# Editing a minibinder against an Acidiphilium CHRD domain protein

How can a small helical protein grip a surface where greasy side chains lie among lysines, histidines and threonine? This site on a CHRD domain-containing protein from Acidiphilium poses that problem: covering nonpolar atoms is favorable, but taking water away from polar ones has a cost.

Target sequence: MRLSATRIMPLTAAAVIAFSGVALAKVTYLHATLAPGAAVTGSMGKGKMTGHYNSNTHMLYWHVVYSHLTSKVTMSHFHGPAKPGENAPVLVPISGPHASPITGHAKITADQAKVLLDGMAYVNVHTVKFPAGEIRGQVETGK

Starting binder, 65 residues: EEEEEEVFENEEELEQAYKIIYPQMRKKDPEAAREFRRAFRKYFGKNFKKAERILMAFMYLFFSQ

The two are predicted to dock like this:
């Protein structure tokens, strides 16, 4: 999208549609619903991630709440690229502290952002009893 | 420095975490698990923060794919 809404002086009758460069939407909201993955038995854990990505600053922000986990949280990450149900390497670490709510931010690369914005990332929470991950959820755009 | 390492409240809790996690590490990679055990035991009971940091670092190596 290359020339935004504020551009009438150069615009034409067709320009209602063909306009020049302008401010792009710089904030994309993200969310995920976290639940135990298919390989996890014996967990009643649940959680929710909300966040946003600012394309001007390349900053990713997150807020993760969880409850009913079996043991202390040890790590949390965004993983990708992966379709729902697939496993993938760490895409963006979610640094501590890991007590709920987990909040934070990180500057990320364009490639990392593309994975997140394409719906190809999931967020997870690892615990002592489930060190490979107790709950996870695919990251979706939107509030 | 890493001062955000308040995952475990005391040595008893840290030891219980070790007992749960070490067998899983051993199953994935016995040689790396032996290195973990040696490093953890070197500091457990002597330097709580360092022992905790070792557990967390090796959990990352084993379980963050």
């Amino acid at each position: 999208m290359r020339l935004s809404a504020t551009r009438i002086m150069p615009l034409t009758a067709a320009a209602v549609i063909a306009f020049s460069g302008v401010a792009l939407a710089k904030v994309t909201y993200l969310h995920a619903t976290l639940a135990p993955g298919a390989a996890v038995t014996g967990s009643m854990g649940k959680g929710k991630m909300t966040g946003h990505y600012n394309s001007n600053t390349h900053m990713l922000y997150w807020h993760v709440v969880y409850s009913h986990l079996t043991s202390k949280v040890t790590m949390s990450h965004f993983h990708g690229p992966a379709k729902p149900g697939e496993n993938a390497p760490v895409l963006v670490p979610i640094s501590g502290p890991h007590a709920s709510p987990i909040t934070g931010h990180a500057k990320i690369t364009a490639d990392q952002a593309k994975v997140l914005l394409d719906g190809m990332a999931y967020v997870n929470v690892h615990t002592v009893k489930f060190p490979a991950g107790e709950i996870r959820g695919q990251v979706e755009t939107g509030k | 420095e890493e001062e955000e390492e308040e995952v475990f409240e005391n040595e008893e809790e840290l030891e219980q975490a070790y007992k749960i996690i070490y067998p899983q590490m051993r199953k994935k990679d016995p040689e790396a698990a032996r290195e973990f055990r040696r490093a953890f035991r070197k500091y457990f009971g002597k330097n709580f923060k360092k022992a905790e940091r070792i557990l967390m670092a090796f959990m990352y190596l084993f379980f963050s794919q």

All structures and outcomes here are computed, and none has been measured. Each variant is compared with the parent sequence, the best design up to that point.

## M to L at position 59

Binder M59, in helix 3, rests against target T74 and P131. Is leucine here beneficial, detrimental or neutral?

Prediction: Beneficial, and the edit is kept. L59 holds onto T74 but gives up P131. Its less flexible side chain may be easier to fix in place.

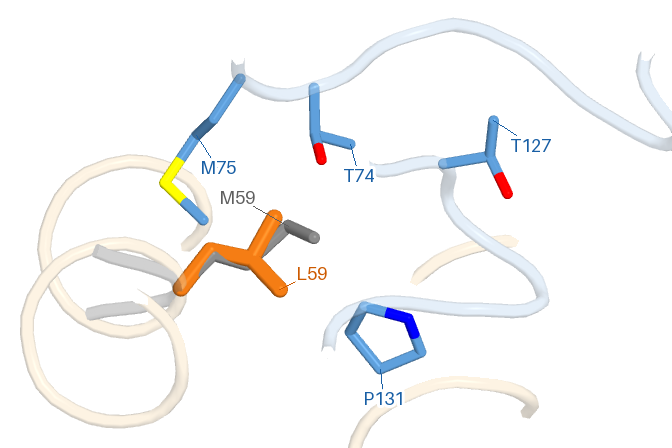
M to L at position 59, with the old side chain gray, the new one orange, and target T74, M75, T127 and P131 blue. Here and below, any dashes link polar atoms that lie close in one sampled model; the text follows the consensus of the predictions, so the two can differ.

## K to R at position 49

Binder K49, in helix 3, has no lasting contact with the target. Would I regret ordering arginine?

Prediction: No, modelled binding improves, and R49 joins the parent sequence. It makes no steady contact either, so the contacts leave this gain unexplained.

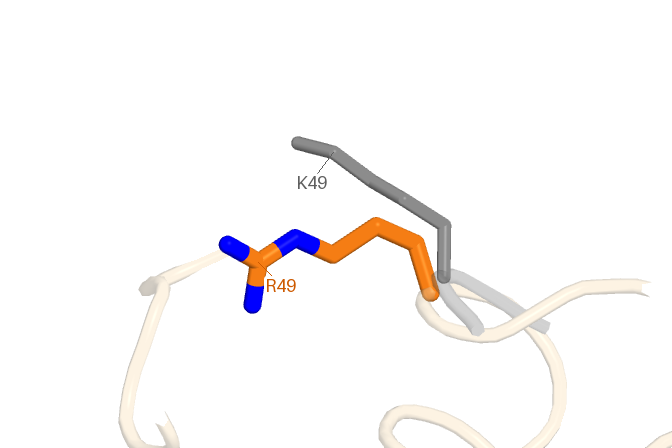
K to R at position 49, with no target residue near enough to draw.

## I to A at position 20

Binder I20, in helix 1, lies against target V128 and K129. What does alanine do to binding?

Prediction: It reduces binding. A20 only grazes V128. Binder S64 gains a hydrogen bond to target H77, but the lost nonpolar packing probably matters more.

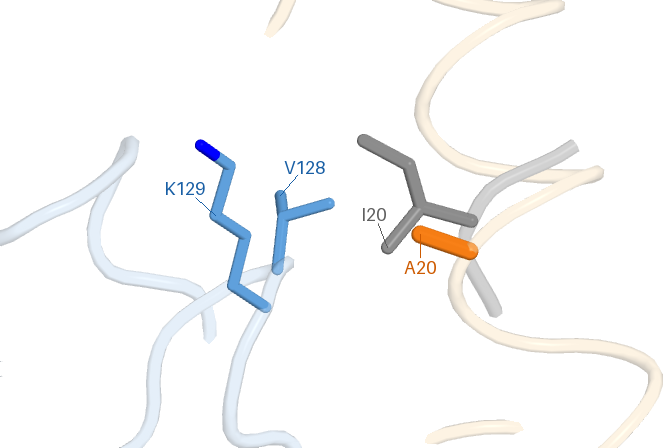
I to A at position 20, beside target V128 and K129.

## F to Q at position 63

Binder F63, in helix 3, covers target P131 and A132. Is glutamine harmful or helpful?

Prediction: Very harmful, apparently. The binder shifts, with Q63 meeting target V90 and binder F62 taking over P131, while binder I20 loses target K129. The aromatic ring likely anchors the original placement in a way a polar amide cannot.

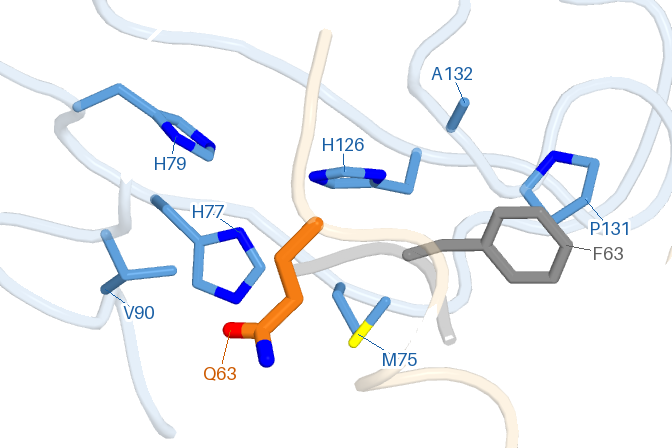
F to Q at position 63, among target residues including V90, P131 and A132.

## Y to W at position 60

Binder Y60, in helix 3, leans on target M75. Which label fits tryptophan: beneficial, detrimental or neutral?

Prediction: Neutral, so Y60 stays. W60 keeps M75 and also reaches target H77, which suggests that extra ring area adds little here.

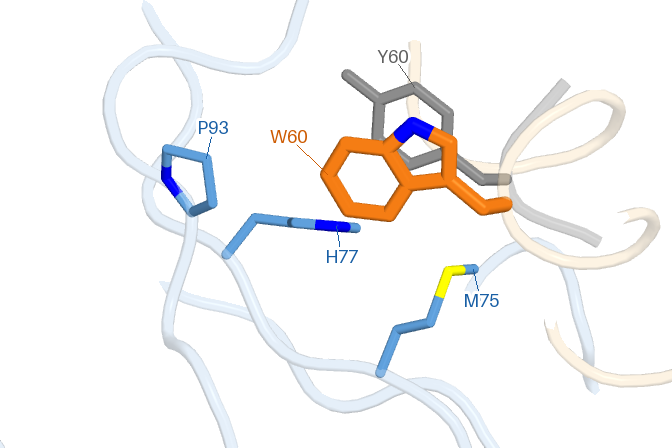
Y to W at position 60, with target M75, H77 and P93.

## M to H at position 56

Binder M56, in helix 3, presses against target T74. Would I regret choosing histidine?

Prediction: Probably, as binding is expected to weaken. H56 hardly reaches T74. A rigid, polar ring may cover the threonine's methyl group less well than methionine does.

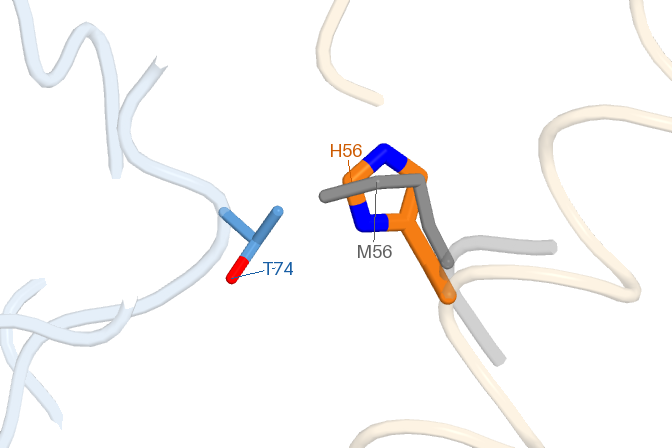
M to H at position 56, next to target T74.

## L to M at position 59

Binder L59 sits against target T74. What follows from restoring methionine?

Prediction: Reduced binding, so L59 remains. M59 touches T74 and regains target P131, a reminder that touching more residues need not mean fitting better.

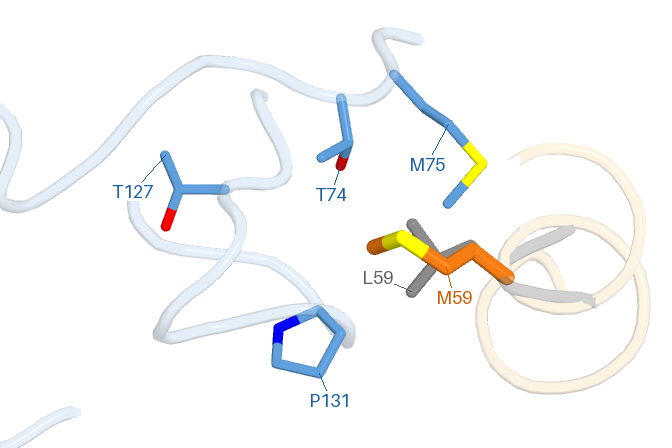
L to M at position 59, with target T74, M75, T127 and P131.

## A to R at position 57 and S to A at position 64

Binder A57, in helix 3, has no steady target partner, while loop residue S64 brushes target M75, H77, H79 and V90. Does this pair of edits hurt or help?

Prediction: It apparently helps, and both edits carry forward. R57 finds no steady partner, A64 keeps the same light contacts, and binder L59 now also meets target M75. Alanine may suit a partly covered spot better than serine, but neither edit can be credited alone.

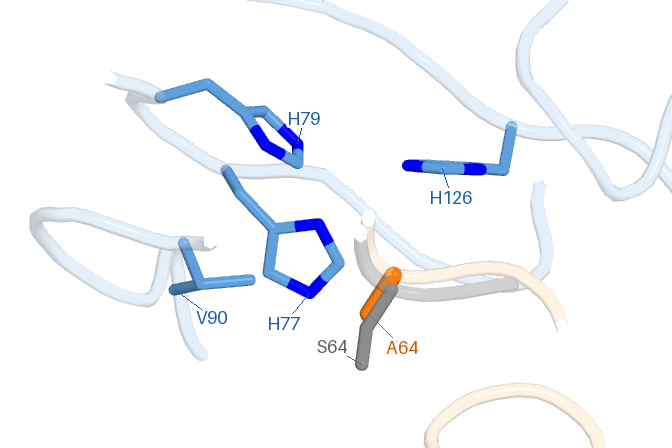
S to A at position 64, near target H77, H79, V90 and H126.

## E to D at position 9

Binder E9, in a loop, just skims target K72. Is aspartate beneficial, detrimental or neutral?

Prediction: Neutral, and E9 stays. D9 forms a salt bridge with K72, but binder E5 stops packing against target H98. The gain and loss may cancel.

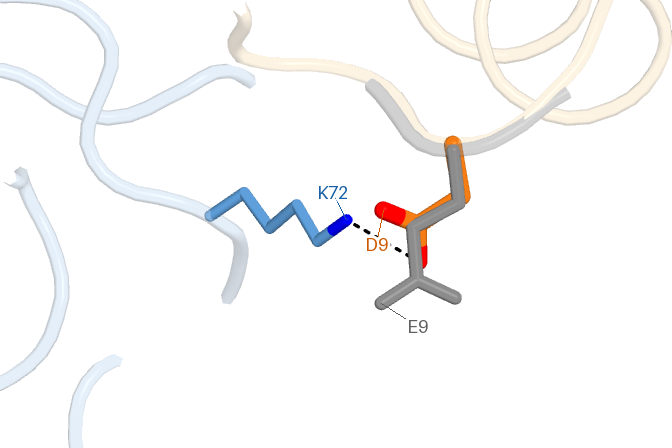
E to D at position 9, beside target K72.

## E to R at position 13

Binder E13, in helix 1, lies along target K72 and forms a salt bridge with it. Is arginine an order I would regret?

Prediction: Probably, since computed binding is far worse. No reliable bound arrangement emerges. The likely cause is that attraction to the lysine turns into repulsion.

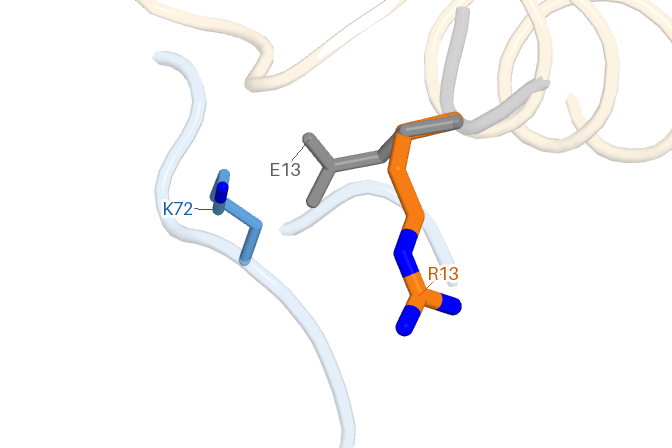
E to R at position 13 near target K72, overlaid on the parent sequence's pose.

## E to K at position 5 and E to N at position 13

Binder loop residue E5 nestles against target G96, P97 and H98, hydrogen bonding to the histidine's backbone and side chain. Binder E13 pairs with target K72. What is the consequence of replacing both?

Prediction: Greatly reduced binding. The variant cannot be placed on the target with confidence. Losing both carboxylates plausibly undoes these polar attachments, though each edit's share is unknown.

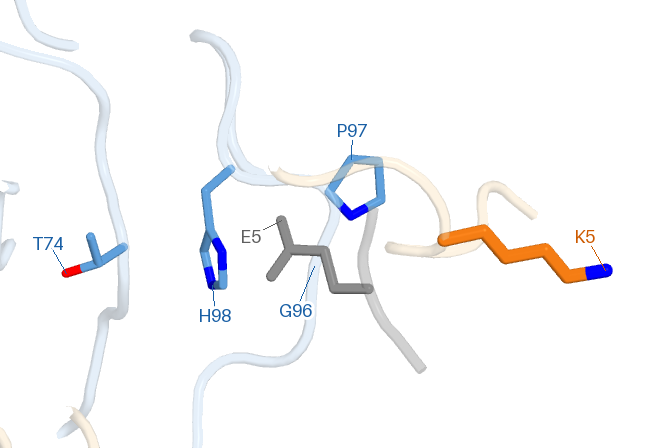
E to K at position 5, overlaid on the parent sequence's pose, with target T74, G96, P97 and H98.

## A to S at position 17 and Y to P at position 60

Binder A17, in helix 1, touches target V128, and binder Y60 now meets target M75 and V90. Are these edits harmful or helpful?

Prediction: Severely harmful, it seems, with no dependable bound structure. Proline may disrupt helix 3, and serine may put a hydroxyl against a nonpolar surface, but this variant cannot separate the effects.

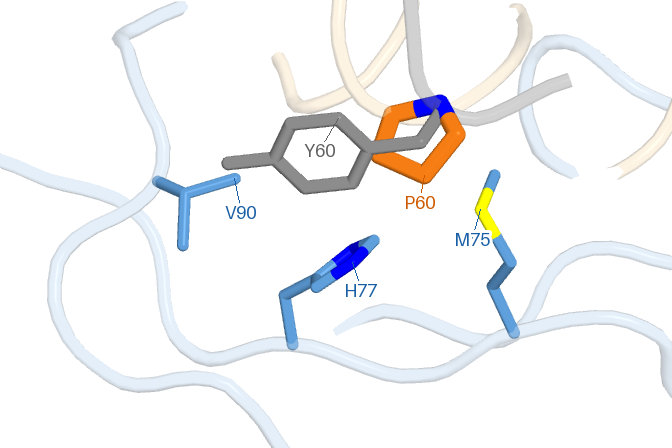
Y to P at position 60, with target M75, H77 and V90.

## M to Y at position 56

Binder M56 contacts target T74. Should tyrosine be called beneficial, detrimental or neutral?

Prediction: Detrimental. Y56 still meets T74, but binder E5 loses its packing and backbone hydrogen bond with target H98. As with histidine, a stiff ring may fit less well than an adaptable chain.

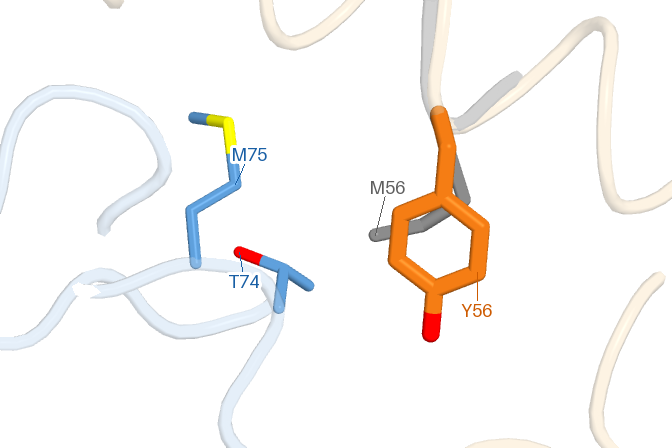
M to Y at position 56, beside target T74 and M75.

## Y to F at position 60

Binder Y60 rests on target M75 and V90. Would I regret ordering phenylalanine?

Prediction: Not really, as expected binding is about the same, and Y60 is retained. F60 keeps M75 but not V90. With tryptophan also tolerated, the hydroxyl appears dispensable.

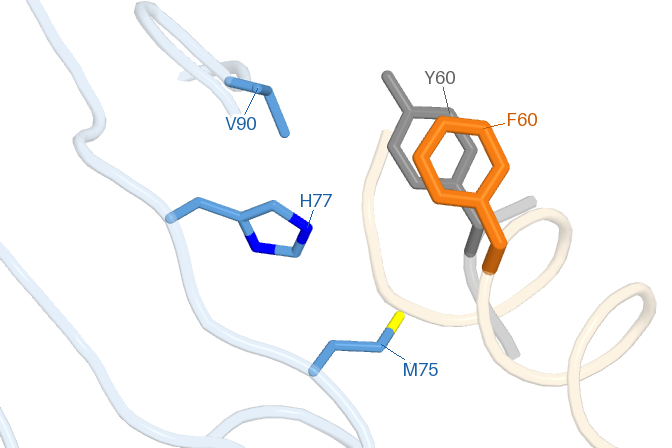
Y to F at position 60, near target M75, H77 and V90.

## V to E at position 7

Binder loop residue V7 touches target K72 and makes a backbone hydrogen bond to it. How does glutamate affect binding?

Prediction: Binding is reduced. E7 keeps that bond and also packs and hydrogen bonds with target H98, while binder E5 loses its hold on that histidine. The glutamates may be competing for one partner.

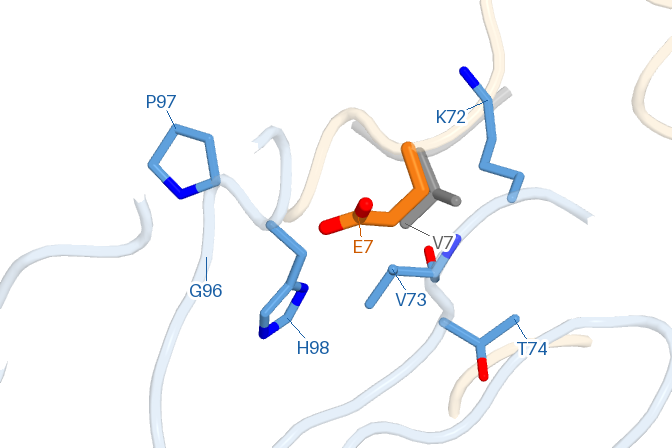
V to E at position 7, among target residues including K72 and H98.

## V to W at position 7

Binder V7 offers target K72 both packing and a backbone hydrogen bond. Does tryptophan hurt or help?

Prediction: It apparently hurts. W7 preserves the bond but packs against target T74, and binder E13 loses its packing with K72. Like glutamate, this longer side chain seems to disturb its neighbors.

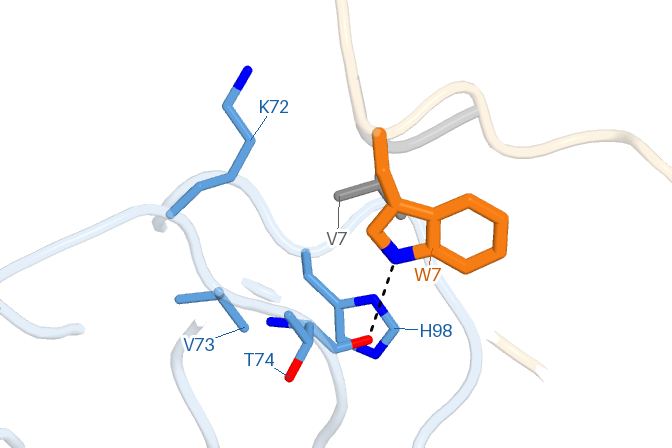
V to W at position 7, with target K72, V73, T74 and H98.

## Which design comes out best?

The best design combines K to R at position 49, A to R at position 57, M to L at position 59 and S to A at position 64. Its predicted binding is far better than the starting binder's, and its interface is modelled with confidence.

Final sequence: EEEEEEVFENEEELEQAYKIIYPQMRKKDPEAAREFRRAFRKYFGKNFRKAERILMRFLYLFFAQ

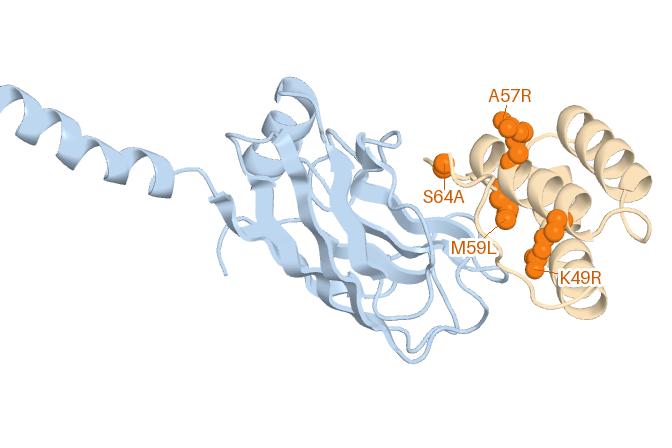
The final complex, with the target pale blue, the binder pale orange and the changed side chains as orange spheres.

## What does this target want from a binder?

The predictions favor nonpolar packing flanked by polar attachments. On the binder, acidic E13 pairs with target K72, and E5 hydrogen bonds to target H98, although E5 is never edited alone. Compact V7 appears to leave room for both.

Binder F8, A17, I20 and I21 gather around target V128, with nonpolar bulk preferred at position 20. In helix 3, the models favor flexible M56 and branched L59 against target T74, an aromatic ring at position 60 against target M75, and F63 over target P131 and A132. They also favor R49, and R57 together with A64, for less evident reasons.

The predictions argue against a positive charge at binder position 13, glutamine at 63, alanine at 20, rings at 56 and longer side chains at 7. Proline in helix 3 is also suspect, though it is tried only alongside another edit.